The binder covered a mostly helical face of the serine-protein kinase RsbW from Pseudomonadota, where exposed leucine and tyrosine side chains lay beside a stretch of acidic residues. All structures and outcomes described here came from a structural model, so they are plausible predictions that no experiment has checked.

Target sequence: MECAEPLVTVSFCSRASRLRLLRSVMRDAAELAKLDESQTDAMVLAVNEACMNVIQHAYGMAPDGRVDVSVIQERGALVIQVRDYADKVDVDQIRSRELDDIRPGGLGVYLMNTLMDECEFIEPPADGGNLLQMKIFTREQGEDNDISG

Starting binder sequence: MSLIEFVKENKSLSDEELVKKLLKNPGILKSKKGLPKEAGETLDEALDVITENPKEVDKYLAGEGNDQAVKIAVGEILRIVMFLKYLIKKKQ

Predicted starting complex, target first:
Amino acid sequence: MECAEPLVTVSFCSRASRLRLLRSVMRDAAELAKLDESQTDAMVLAVNEACMNVIQHAYGMAPDGRVDVSVIQERGALVIQVRDYADKVDVDQIRSRELDDIRPGGLGVYLMNTLMDECEFIEPPADGGNLLQMKIFTREQGEDNDISG
Amino acid sequence: MSLIEFVKENKSLSDEELVKKLLKNPGILKSKKGLPKEAGETLDEALDVITENPKEVDKYLAGEGNDQAVKIAVGEILRIVMFLKYLIKKKQ
């Protein structure tokens, strides 16, 4: 089974000062993925909110937490994964619930749910932490020009 | 004038410039007309910080601000501005 390689992965410390750079990278990644301008704006803002949620709530504004953001293009969706290394959320209490039930954030949670087509915590890699996955559904393109250049 | 109307009339400004204008005229931040509840609650909290710390706000506007509560409040206003610009653009 072939694994989809990310368009980009960004790692940074849990400092809000890094979010301007992150937004710039995410905008370029969205353009590379051919999102329209509205989808690009939505993705950039939602990723900003997810990362602020990690900084504020997972790390409690401590500046030395690690945050990883990956952008993965799938057939029919652009997938964004935000990883932290804080204490795990109890996954057994989280079924198909609102993001607010897992990590209450008020405005940030509202924005992520409003801007993205899917938001859910999923099982992280074995090193622990939490993994938030967000998706923007895209219209599938034909595969007639899937020729390597 | 509501916050939404203010953002619409100033949409050509950068997000930072728009926020600076709001800090200079914070009465606009009192209007919750057309805002979702979560944004209104965040705006109220940010407004309280801004009005309770006028010297630190002046320092922020001068590029010298270091107060953490003011920095957080400015960030919250920025997020709301970004979201309102998105909504305005989406309706067009």

The binder's sixth helix supplied most of the starting interface, with help from P36 in a loop and E38 and T42 in the fourth helix. Each round altered the template, meaning the best design so far, and was judged against it.

Round 1 combined R79L and I80W in the sixth helix. R79 had formed a salt bridge with target E49, and both old residues had rested against target L107. The predicted effect was negative, and the model could not place the binder reliably. Losing the charge pair or crowding the site with tryptophan could each have been responsible.

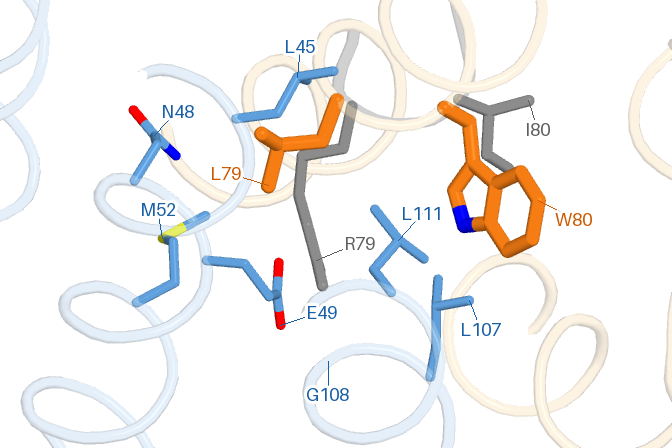
R79L and I80W near target E49 and L107, with old side chains gray, new ones orange and target residues blue. Throughout, dashed lines are the polar contacts of just the one model drawn; the description keeps to bonds found in a majority of the models.

Round 2 tested E76Q in the same helix, where the glutamate had only grazed target Q56 and L107. The predicted effect was positive, and this design became the template. Q76 made no persistent contact, so the contacts did not explain the gain, although removing a negative charge near an acidic surface may have helped.

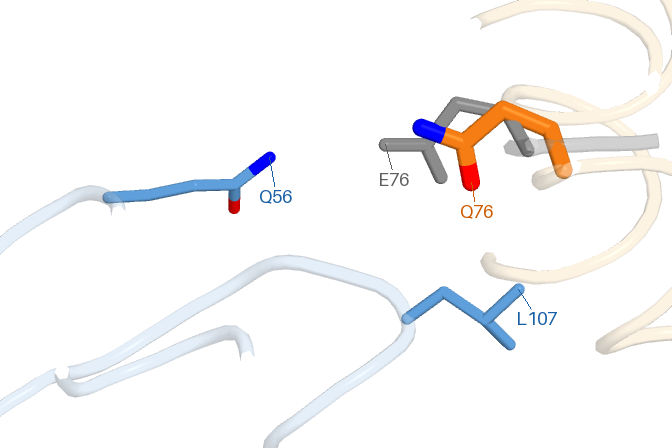
E76Q beside target Q56 and L107.

Round 3 paired T42M with R79V. Both old residues had touched target L107, and R79 had also paired with E49. The predicted effect was strongly negative, leaving no dependable binding arrangement. Valine, like leucine, could not replace the salt bridge, but the methionine may have shared the blame.

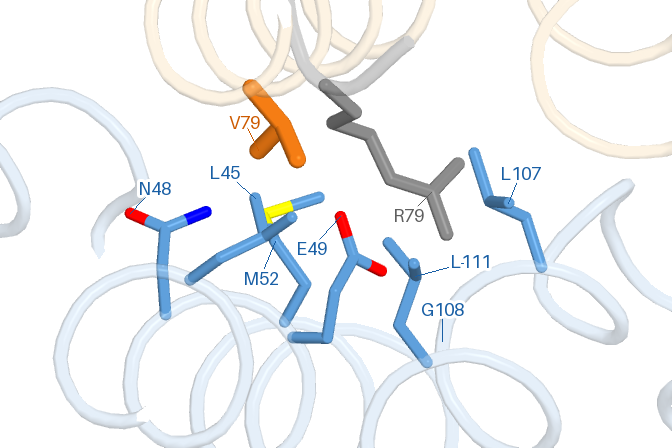
R79V near target E49 and L107.

In round 4, F83M and Y86F altered the aromatic residues of the sixth helix. F83 had nestled among target L45, Y110, L111, T114 and L115, while Y86 had lain against A42 and L115. A large negative effect was predicted, and the binder's position became uncertain. Both new side chains were hydrophobic, suggesting that ring shape at 83 or the hydroxyl at 86 mattered in this template.

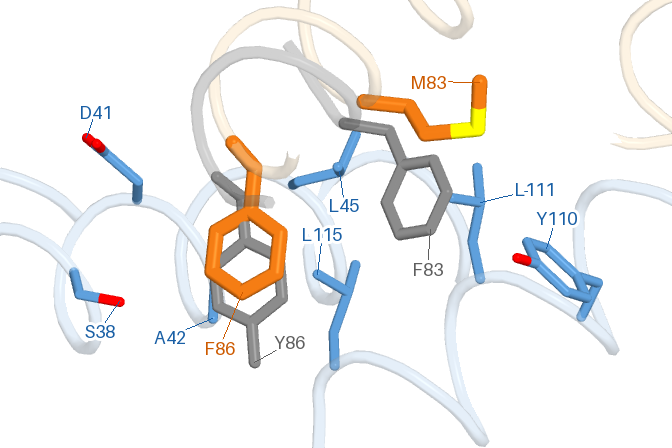
F83M and Y86F near target A42, L45, Y110, L111 and L115.

Round 5 introduced E16K in the second helix, where the glutamate had formed a salt bridge with target R23. The predicted effect was negative. K16 sat near target R20, and binder F83 lost contact with target L45. The charge reversal probably turned attraction into repulsion.

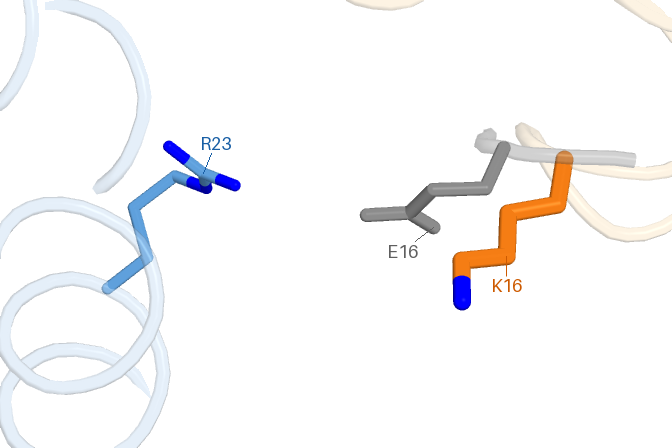
E16K beside target R23.

Round 6 joined T42I and F83L. T42 had touched target L107, and F83 had occupied the hydrophobic patch around L111. The predicted effect was sharply negative, with no trustworthy placement of the binder. Leucine may have fitted the patch poorly, or isoleucine may have disturbed the packing at L107.

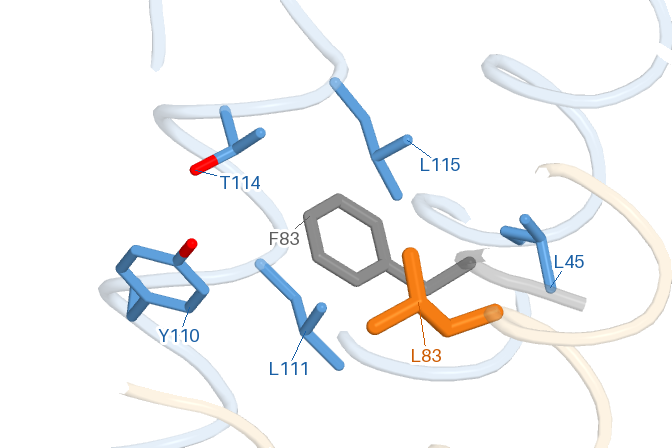
F83L among target L45, Y110, L111, T114 and L115.

Round 7 tried K71M, replacing a sixth-helix lysine that had no lasting contact with the target. Its predicted effect was negative. M71 merely brushed target A16 and S17, while binder I72 came to rest on target Q56. These added contacts left the decline unexplained.

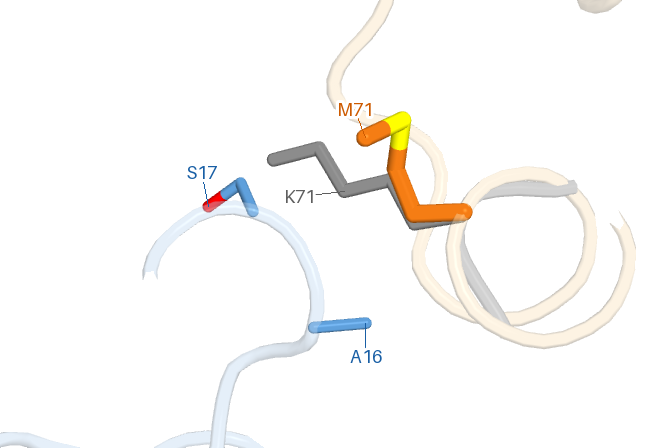
K71M near target A16 and S17, with the old binder laid onto the new pose.

Round 8 made the loop substitution P36F, where proline had leaned on target Y110. The model predicted a negative effect. F36 reached both L107 and Y110, and binder Q68 met target M61, but binder E38 lost its contact with Y110. The larger ring may have displaced its neighbor, or the loop may have needed proline's rigidity.

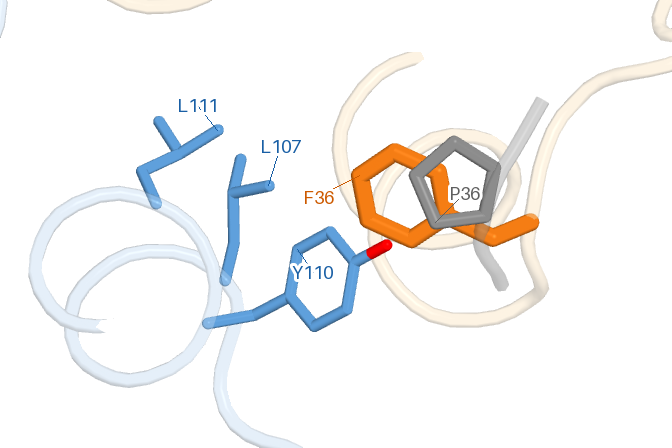
P36F near target L107, Y110 and L111.

In round 9, I80L replaced an isoleucine that had packed against target L107. The predicted effect was negative, and L80 kept no stable contact. Since these side chains are isomers, the position of the branch probably mattered to the fit.

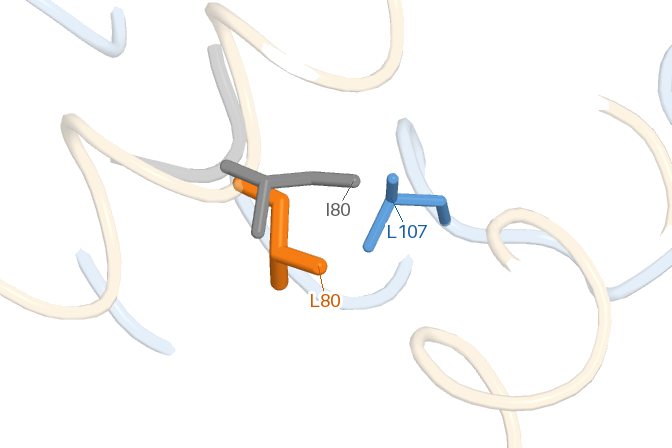
I80L beside target L107.

Round 10 combined K71M with G75N, one turn apart in the sixth helix. Neither old residue had held a steady contact with the target. The predicted effect was strongly positive, and the new template kept both substitutions alongside E76Q.

The binder shifted on the target. M71 settled against target A16 and S17, while N75 hydrogen-bonded to R23 and the backbone of A16 and packed against L19 and M52. Binder Q68 gained hydrogen bonds to the backbone of target S14, A16 and M61. In exchange, binder P36 and E38 left target Y110, and T42 left L107. Because K71M alone had been unfavorable, the gain evidently needed N75, whose amide could both donate and accept hydrogen bonds. G75N was never tested alone, so the methionine's share remained unknown.

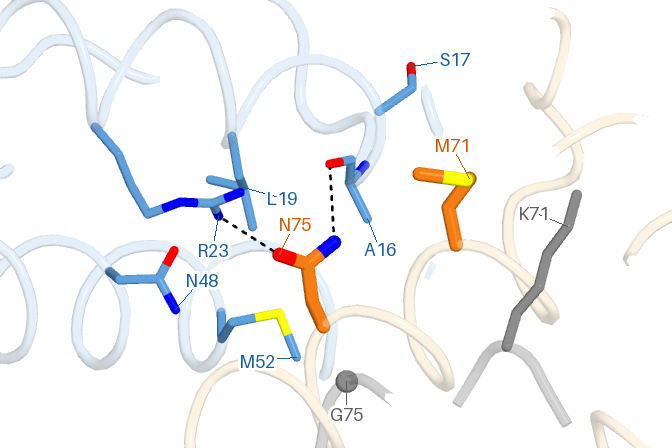
G75N and K71M near target A16, S17, L19, R23 and M52.

Round 11 tested G40K in the fourth helix and N66D in a loop. G40 had made no regular target contact, and N66 had skimmed target R15 and S17. The predicted effect was neutral, and the template was retained. D66 formed a salt bridge with R15 and a hydrogen bond with S17, while K40 found no partner. The new bonds may have been worth little in competition with water, or G40K may have offset them.

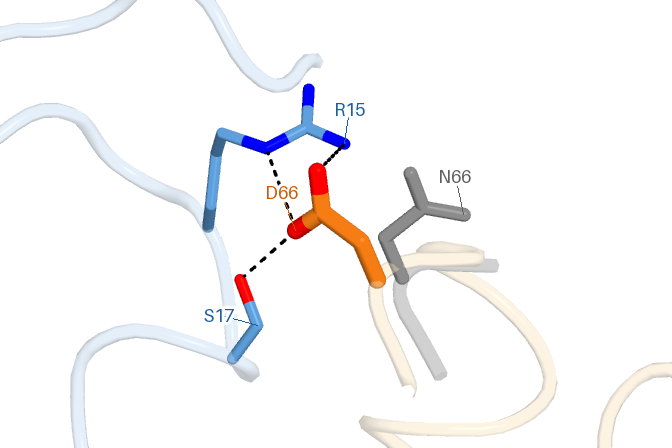
N66D beside target R15 and S17.

Round 12 brought together Q68E and Y86V. Q68 had hydrogen-bonded to the backbone of target S14, A16 and M61, and Y86 had covered A42 and L115. The predicted effect was heavily negative. E68 lost its hold, V86 kept only L115, and binder N75 lost its bond to target A16. Glutamate cannot donate hydrogen bonds as glutamine does, and valine has less reach than tyrosine, so both ends of the helix probably suffered.

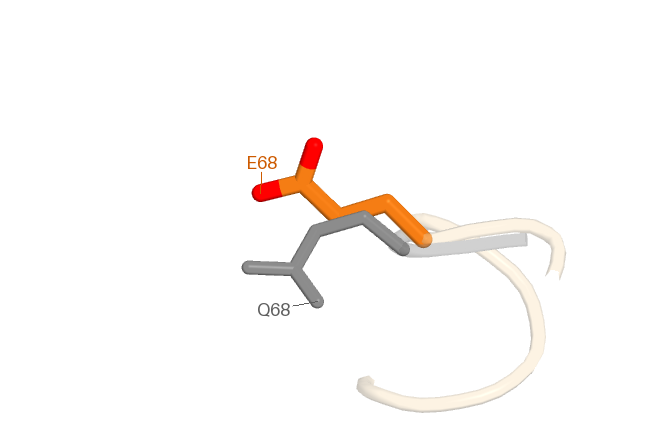
Q68E, with the old binder laid onto the new pose and no target residue close enough to draw.

Round 13 changed that tyrosine alone, with Y86E removing the ring from target A42 and L115. A negative effect was predicted. E86 lay close to target D41, and binder K89 lost its salt bridge with target E37. Binder E16 gained a salt bridge with target R20 and binder I72 touched target A16, but these apparently could not offset the lost packing and like-charge repulsion.

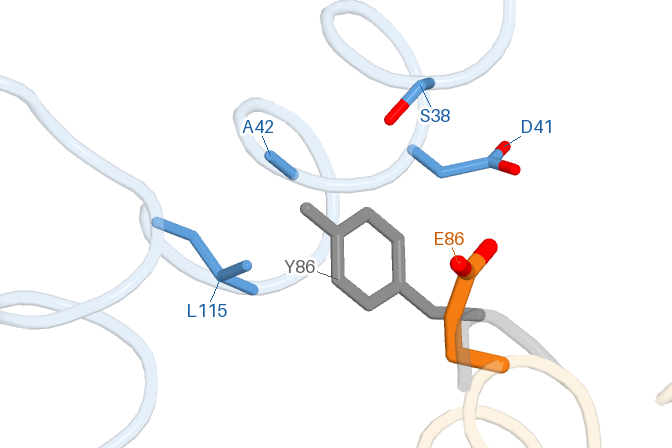
Y86E near target S38, D41, A42 and L115.

Round 14 paired E16Q with Q76L. E16 had lain against target R20 and paired with R23, while Q76, in the shifted pose, had touched M52 and hydrogen-bonded to Q56. The predicted effect was strongly negative. Q16 only grazed R20, and L76 had no stable partner. Binder P36, E38 and T42 regained their original contacts, while Q68 lost its bonds to target S14 and A16, and M71 left A16. The binder seemed to have slipped back toward its earlier pose, though neither substitution could be singled out.

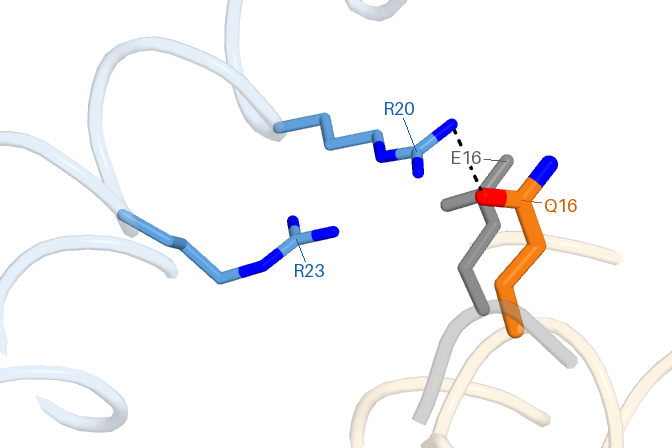
E16Q beside target R20 and R23.

Round 15 tried N66S and F83S. N66 had lightly touched target R15 and S17, and F83 had packed against L45, Y110 and L111. The predicted effect was negligible, so the template stood. S66 made no lasting contact, while S83 and binder P36 both touched target L107. This tolerance contrasted with rounds 4 and 6. Perhaps the network around N75 had made the ring dispensable, or the partner substitutions had caused those earlier losses.

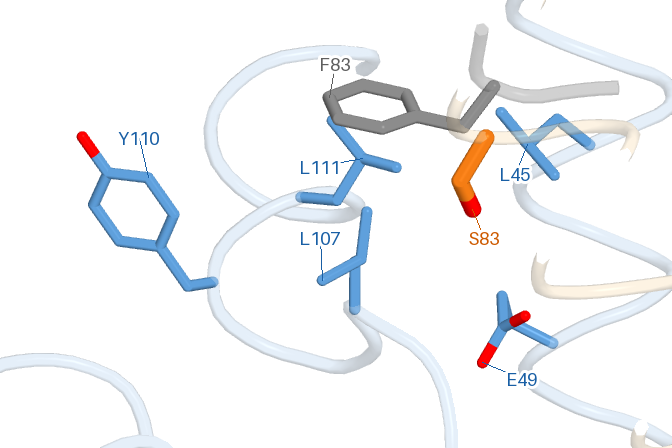
F83S near target L45, L107, Y110 and L111.

Round 16 tested K85R at a sixth-helix position with no steady target contact. The predicted effect was neutral, and the substitution was not kept. R85 also found no partner, as might be expected when the charge was conserved at an uninvolved site.

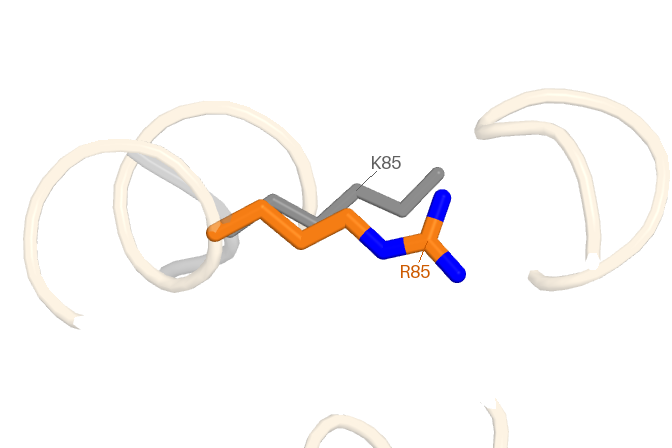
K85R, with no target residue close enough to draw.

The best design was that of round 10, carrying K71M, G75N and E76Q. Its predicted effect relative to the start was strongly positive, and its interface was modelled with confidence.

Final binder sequence: MSLIEFVKENKSLSDEELVKKLLKNPGILKSKKGLPKEAGETLDEALDVITENPKEVDKYLAGEGNDQAVMIAVNQILRIVMFLKYLIKKKQ

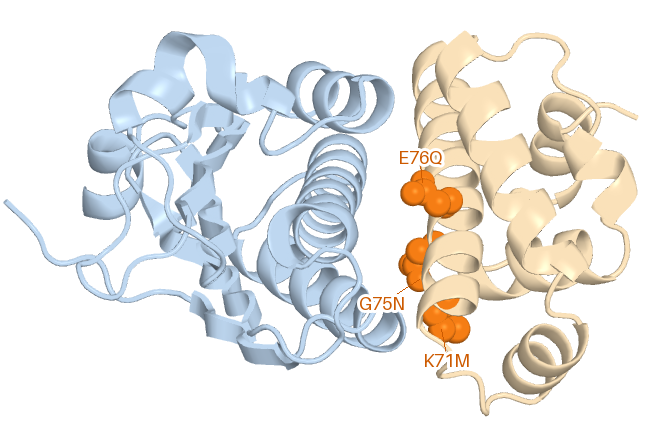
The final complex, with the target pale blue, the binder pale orange and the side chains that differ from the start as orange spheres.

For this target, the predictions favored a helix held by neutral amides at one end and by packing and charge pairs farther along. Binder Q68 and N75 bonded to the target backbone around A16, and Q76 bonded to target Q56. Between them, binder M71 lay on target A16 and S17, and I72 on I55, Q56 and M61. Farther along, binder L78 packed against target R23, M82 against R23, V44 and L45, and Y86 against A42 and L115. Binder F83 covered the patch around target L111, although a variant with serine there was tolerated in the final pose.

The favored charges were complementary, with binder E16 facing target R23, binder R79 facing E49, and binder K89 facing E37 and D41. The predictions argued against a positive charge at binder position 16, an acid at 86, phenylalanine at 36, leucine at 80, and methionine at 71 without asparagine at 75. On the weaker evidence of paired substitutions, they also discouraged an acid at 68 and aliphatic side chains at 76 or 79.